Designing a nanobody against the PUA domain of glutamate 5-kinase

How does a binder grip a surface where charged side chains sit among small nonpolar ones and exposed backbone? Polar groups need partners when they lose their water, while nonpolar patches need a close fit. This site on the PUA domain of Streptococcus suis glutamate 5-kinase poses both problems.

Target sequence: DAAVEVDAGAVDAMLHQGRSLLATGVKALEGDFEVGQVVEVYSQADHRLIGKGRVKLSSKDLQDQLANGRAEGVLIHRN

Starting nanobody: EVQLQESGGGLVQAGGSLRLSCAASGRTSRIGVMGWFRQAPGKEREFVAEISWASGSTYYADSVKGRFTISRDNAKNTVYLQMNSLKPEDTAVYYCAARGVRTSLYDYWGQGTQVTVSS

This is the structural model for those sequences.
């Protein structure tokens, strides 16, 4: 249902380093979501699904943070 | 359903400028990326520029880099294409388009606005 698109640094962190997805790595969103919802994560470069995770921010709060250049912290914790 | 409406096209002399607008309405939460495409008579539609809605990240076709600027106004759900230093080869119908994040394919399209650049 809901998804986020992330930059190459975020892809590398998640796939090759097993690290959390930081909010600053998100470039675009699709759909609405609430805190705790599982969303899909897609690579900006090739649009491949790279994973899923529970978000720490709602879609509205994340969009506001990104628009203001204030996105910080973890969006999706590693398991 | 997402609806896109372009405006701002017209006739302009080479070297001139125009600003296109595209207003999005409907289920705009479906929009992750908005972009502009153009199609000249007898040619295939080509990509011009796109902007990621949340982050504001932009990407441009090589043919327009340095001359065109895509921007957005979040409050108005509107994307703009500022076109400077226009050339006759920029003459085309310009289309606003939108997509989600799961694919590079654009699913939503406006009706187009004509830009004509005279020598």
């Amino acid at each position: 249902d809901a998804a986020v698109e992330v930059d190459a640094g975020a892809v590398d962190a998640m796939l090759h380093q097993g690290r959390s997805l930081l909010a600053t790595g998100v470039k675009a969103l699709e759909g609405d979501f609430e805190v705790g919802q599982v969303v899909e994560v897609y690579s900006q470069a090739d649009h491949r699904l790279i994973g899923k995770g529970r978000v720490k921010l709602s879609s509205k709060d994340l969009q506001d943070q990104l628009a203001n250049g204030r996105a910080e912290g973890v969006l999706i914790h590693r398991n | 359903e997402v609806q896109l409406q372009e405006s701002g096209g017209g006739l302009v002399q080479a070297g001139g400028s125009l600003r296109l607008s595209c207003a999005a309405s409907g289920r705009t939460s479906r929009i992750g990326v908005m972009g502009w495409f153009r199609q000249a008579p007898g040619k295939e539609r080509e990509f011009v520029a796109e902007i990621s809605w949340a982050s504001g990240s932009t990407y441009y076709a090589d043919s327009v880099k340095g001359r065109f600027t895509i921007s957005r106004d979040n409050a108005k759900n509107t994307v703009y294409l500022q076109m400077n230093s226009l050339k006759p080869e920029d003459t085309a119908v310009y289309y606003c388009a939108a997509r989600g994040v799961r694919t590079s394919l654009y699913d939503y399209w406006g009706q187009g606005t004509q830009v004509t650049v005279s020598s």

All structures and binding effects here are computed, and however believable they seem, none has been measured. Residues are numbered sequentially along each chain, not by an antibody scheme.

All three binding loops of the starting nanobody meet the target. In CDR1, S29 forms a backbone hydrogen bond with target G31, and in CDR2, S55 does the same with target K27. In CDR3, R99 pairs with target E5, R102 pairs with target E30 and E40, and V101 rests on the target's strands. Each variant is made from the best design so far, the incumbent, and compared with it.

1. What happens with S52H in CDR2 and R99V in CDR3? Result: the variant scores far below the incumbent. Binder S52 only grazes target K27, A28 and Q44, whereas R99 forms a salt bridge with target E5 that valine cannot make. The variant has no reliable modelled placement. Losing the bridge is a plausible cause, but the two changes cannot be separated.

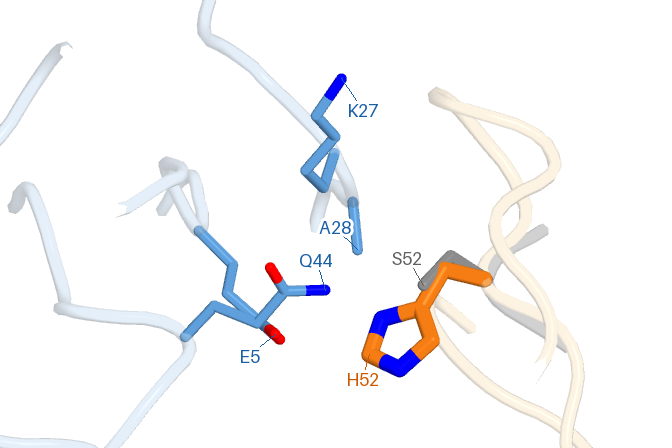
S52H is laid onto the earlier design's pose near target E5, K27, A28 and Q44, with the old side chain gray, the new one orange and target residues blue. Throughout, dashed lines are the polar contacts of just the one model drawn; only those that persist from model to model count as bonds in the text.

2. Do W53R in CDR2 and L105D in CDR3 alter the prediction? Result: the score is essentially level, and the incumbent stays. Neither position keeps a steady contact with the target before or after, which probably explains why swapping two hydrophobic side chains for charged ones matters so little.

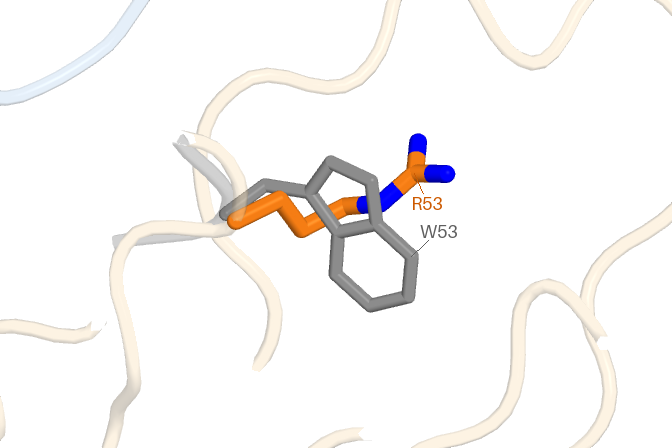
W53R is shown, with no target residue near enough to draw.

3. How does the binder fare with S29N and G32T, both in CDR1? Result: it is predicted to bind much worse. In the incumbent, S29 bonds backbone to backbone with target G31, and G32 brushes target A28 and L29. The variant cannot be placed with confidence. A branched threonine may crowd the strand or reshape the loop, though the asparagine could also contribute.

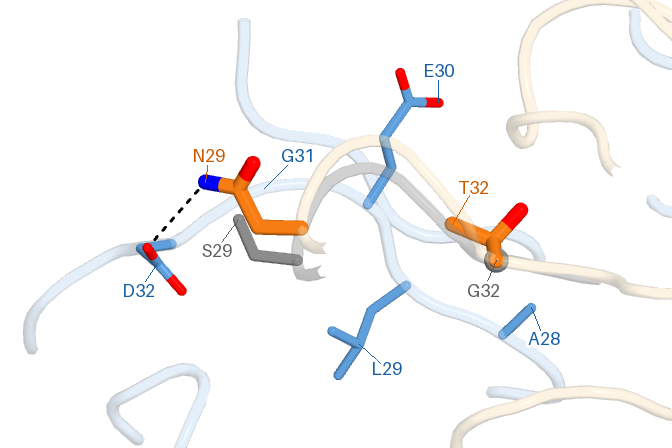
S29N and G32T appear beside target A28, L29, E30, G31 and D32.

4. What about G32M in CDR1 with S104T in CDR3? Result: the predicted effect is strongly negative. Binder G32 lies just within reach of target A28 and L29, as S104 does of target H47. Both changes add bulk, and no dependable complex emerges. Light contact need not mean spare room, although either change could be responsible.

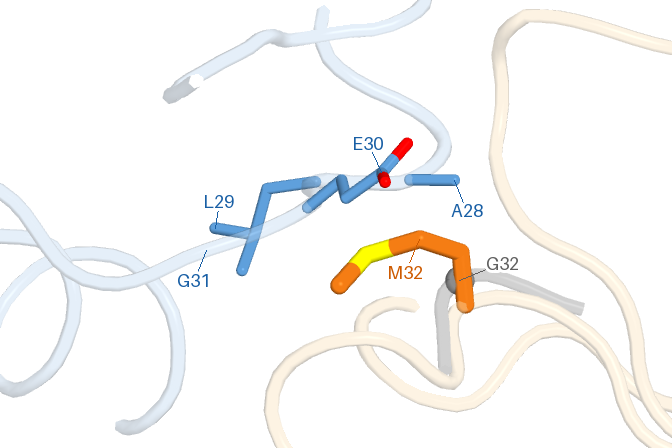
G32M is shown with target A28, L29, E30 and G31.

5. Where do G32Y in CDR1 and D107R in CDR3 leave the design? Result: it is expected to be a far weaker binder. Binder D107 has no lasting contact to lose, while tyrosine puts a large ring where glycine skims target A28 and L29. The binding arrangement becomes uncertain. Threonine, methionine and tyrosine together suggest that position 32 needs glycine's small size or flexibility, but none is tested alone.

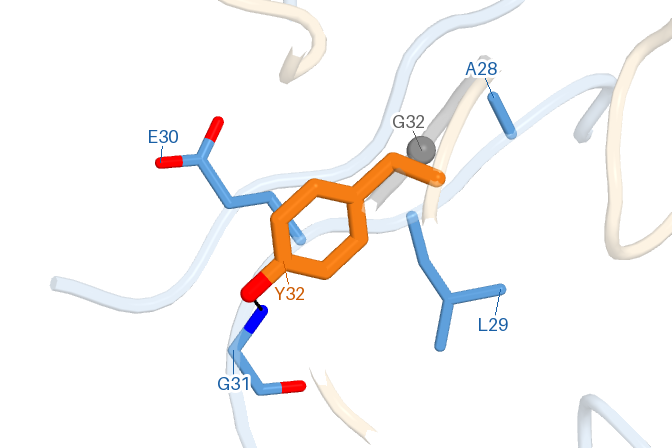
G32Y is drawn alongside target A28, L29, E30 and G31.

6. What does S52E in CDR2 do by itself? Result: this variant scores below the incumbent. Where serine makes only glancing contact, glutamate lies against target K27 and hydrogen-bonds to target Q44. It also brings a negative charge close to target E5. The likely lesson is that repulsion between acids can outweigh added contacts.

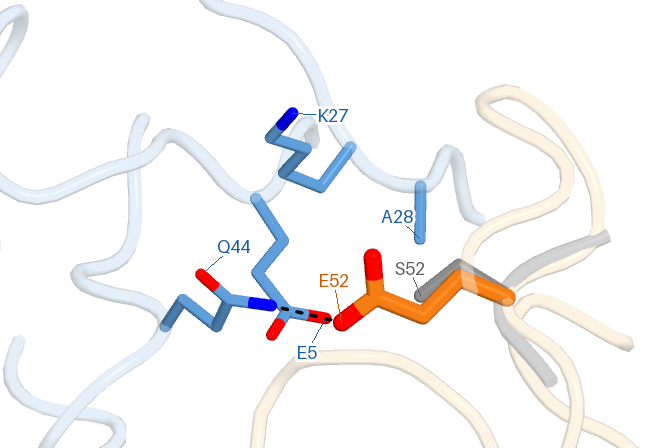
S52E sits among target E5, K27, A28 and Q44.

7. How do S52D and S55M work together in CDR2? Result: the pair is predicted to bind far worse. Binder S55 originally touches target K27 and bonds to its backbone, with S52 close by. The variant finds no trustworthy placement. Aspartate may meet the same repulsion as glutamate, and methionine replaces a small hydroxyl side chain with a long nonpolar one, so both are suspects.

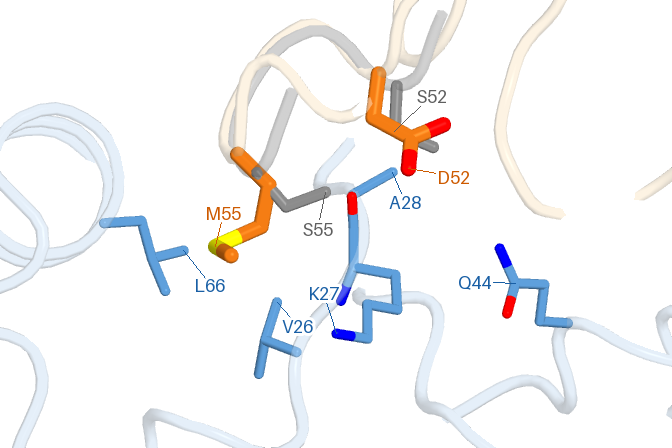
S55M and S52D are shown with target V26, K27, A28, Q44 and L66.

8. What follows from S104M alone in CDR3? Result: the score falls far below the incumbent's. Binder S104 has only a faint contact with target H47, and the methionine variant gives no convincing complex. That faint contact does not explain so large an effect.

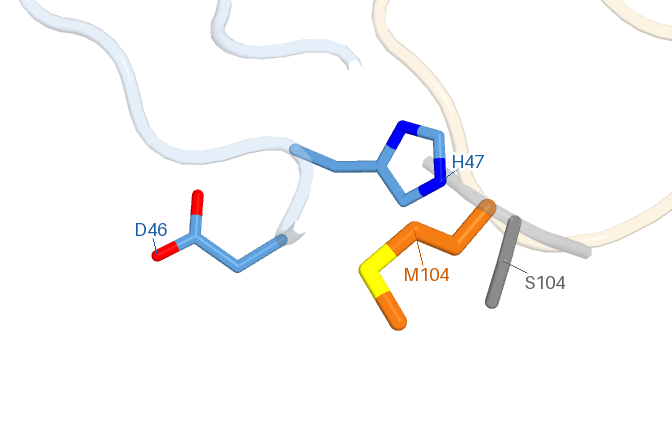
S104M is laid onto the earlier design's pose beside target D46 and H47.

9. What is the effect of R99H in CDR3? Result: a much weaker binder is expected. Arginine reaches target E5 to form a salt bridge, whereas histidine is shorter and mostly uncharged at neutral pH. As in the variant containing R99V, the binder loses its well-defined position. This single change supports the inference that the bridge anchors the interface.

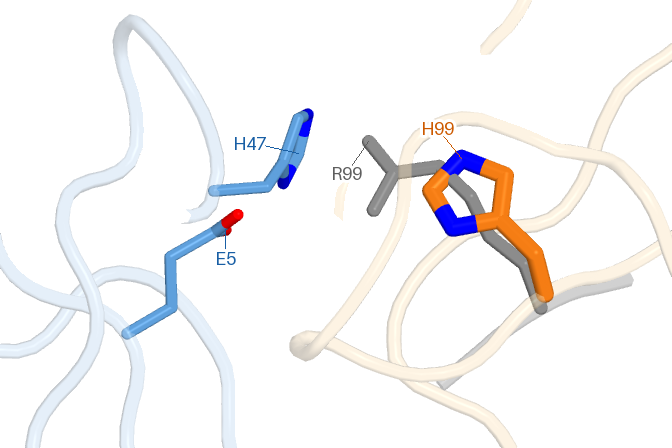
R99H appears with target E5 and H47.

10. How does R102A in CDR3 compare? Result: the predicted effect is negative. Binder R102 forms salt bridges with target E30 and E40, bonds to the backbone of target D1 and leans on target Y42. Alanine keeps only the last of these. Binder A54 and V101 gain contacts with target L29 and V4 respectively, while S55 loses its backbone-to-backbone bond with target K27. The new packing apparently does not repay the lost polar interactions.

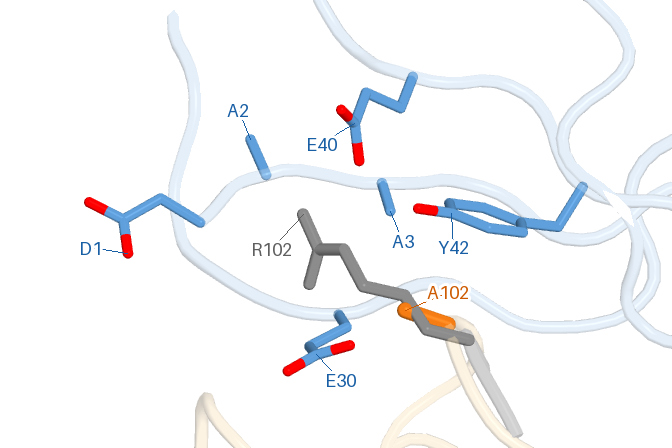
R102A is shown with target D1, A2, A3, E30, E40 and Y42.

11. What comes of V33M in CDR1 with R102G in CDR3? Result: the variant scores far below the incumbent. Binder V33 scarcely reaches target E5 and A28, and methionine offers that acid no good hydrogen-bond partner. Glycine removes the R102 salt bridges. The binder may be giving up polar contacts without replacing them, but with no reliable structure this remains a guess.

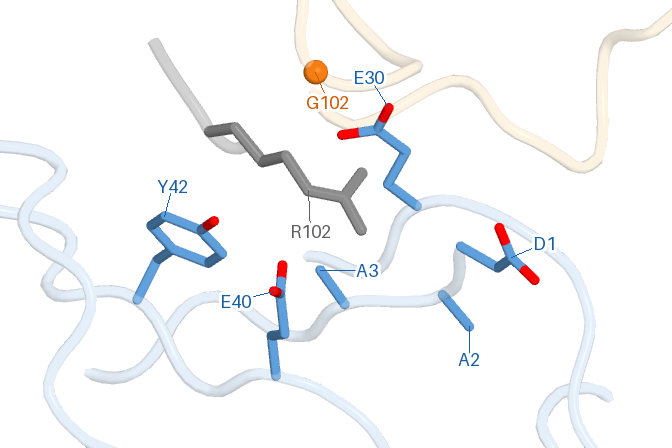
R102G is laid onto the earlier design's pose near target D1, E30, E40 and Y42.

12. What does V33Y do alone in CDR1? Result: it is predicted to bind better and becomes the incumbent. Tyrosine spans the gap that valine leaves, lying against target E5 and A28 and hydrogen-bonding to target E5 and Q44. A ring tipped with a hydroxyl seems well suited to this mixed patch. Nearby, binder S52 gains a bond to the backbone of target K27 and binder A54 meets target L29, although S55 loses its backbone-to-backbone bond with K27.

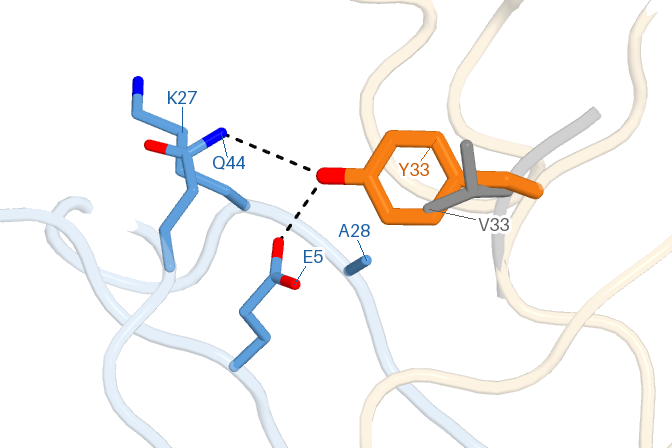
V33Y is drawn with target E5, K27, A28 and Q44.

13. With Y33 in place, how do R30N in CDR1 and A54Y in CDR2 fare? Result: the variant is expected to be a weaker binder. Position 30 only skims target E30 and G31 with either side chain. Binder Y54 keeps alanine's contact with target L29, reaches target Q63 and L66, and hydrogen-bonds to Q63 and the backbone of target A67. Binder S104 loses contact with target H47. These contacts do not clearly explain the decline, though removing a positive charge near target E30 may contribute.

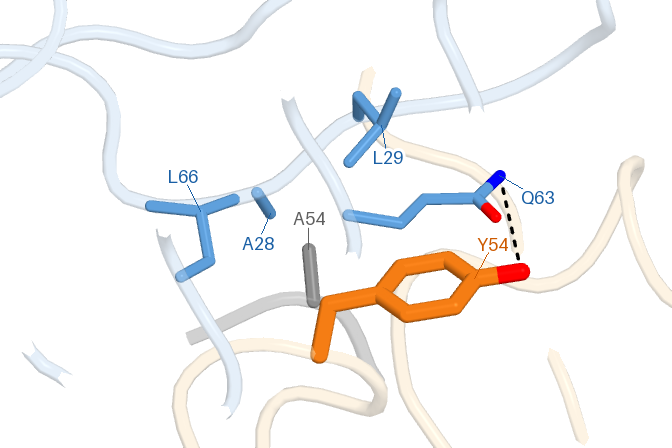
A54Y appears beside target A28, L29, Q63 and L66.

14. What happens when S55T in CDR2 accompanies R102G in CDR3? Result: the predicted effect is positive, and both changes join Y33 in the new incumbent. Threonine preserves serine's contacts with target K27 and adds one with target L66, plausibly through its extra methyl group. Glycine gives up arginine's interactions with target D1, E30, E40 and Y42, but its backbone bonds to target E5. Binder S104 again loses contact with target H47. Neither change can be credited alone. Since earlier variants lacking R102 score lower, its removal may depend on support from Y33 or T55.

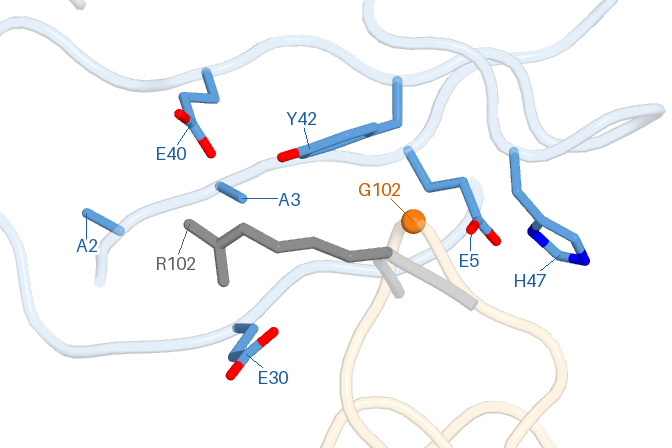
R102G is shown with target A3, E5, E30, E40 and Y42.

15. How does this incumbent respond to V101H and G102M in CDR3? Result: it is predicted to bind much worse. Binder V101 nestles among target A3, E5, A28, L29 and E30, and its backbone bonds to E30, while that of G102 bonds to target E5. The variant has no credible placement. A larger, polar histidine may fit valine's niche poorly, and methionine may restrict the loop's shape.

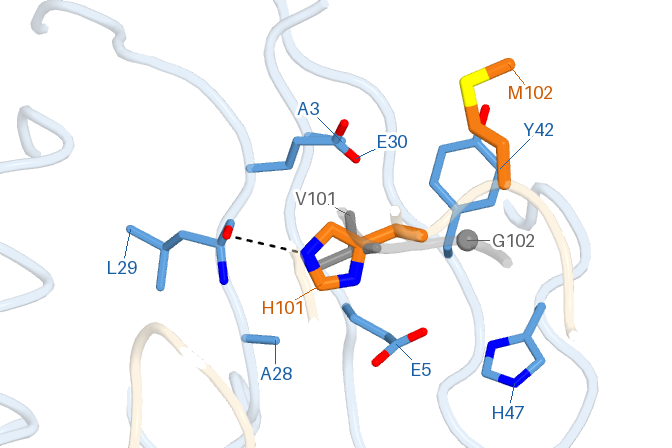
V101H and G102M appear with target A3, E5, A28, L29, E30, Y42 and H47.

16. What does Y33T do in CDR1? Result: it scores far below the incumbent, which is retained. Tyrosine hydrogen-bonds to target E5 and Q44 and covers target A28, but with threonine the complex is no longer well defined. Both side chains carry a hydroxyl, so the ring's reach and surface probably matter, perhaps especially once R102 is gone.

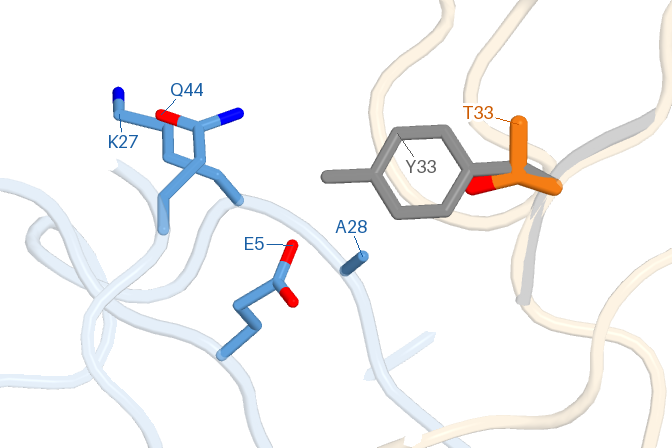
Y33T is laid onto the earlier design's pose near target E5, K27, A28 and Q44.

The best design is variant 14, carrying V33Y, S55T and R102G. It scores far above the starting nanobody, and its interface is predicted with confidence.

Final sequence: EVQLQESGGGLVQAGGSLRLSCAASGRTSRIGYMGWFRQAPGKEREFVAEISWATGSTYYADSVKGRFTISRDNAKNTVYLQMNSLKPEDTAVYYCAARGVGTSLYDYWGQGTQVTVSS

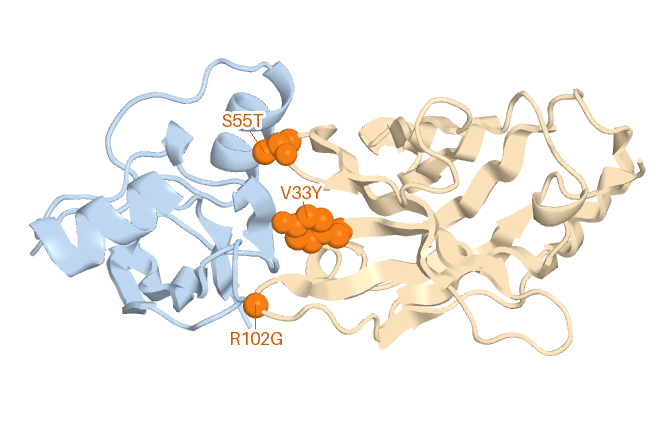
The whole final complex is shown with the target pale blue, the binder pale orange and the side chains that differ from the start as orange spheres.

The predictions favor a binder that gives target E5 several polar partners and follows the target's backbone from K27 to G31. Tyrosine at binder position 33 is the clearest gain, combining packing with hydrogen bonds to target E5 and Q44. A compact, nonpolar V101 sits on the strands, and in this setting G102 offers its backbone to E5. Arginine is preferred at position 99 in the starting design, although its salt bridge is not among the final design's main contacts.

Around this center, the favored design uses small residues. Binder S29 bonds to target G31 and D32, binder S52 and T55 bond to the backbone of target K27, and binder A54 rests against target L29. Binder R30 adds a salt bridge to target E30. The predictions argue against an acid at position 52, threonine at 33 and methionine at 104, and, less certainly because those changes come in pairs, against added bulk at 32 or 101.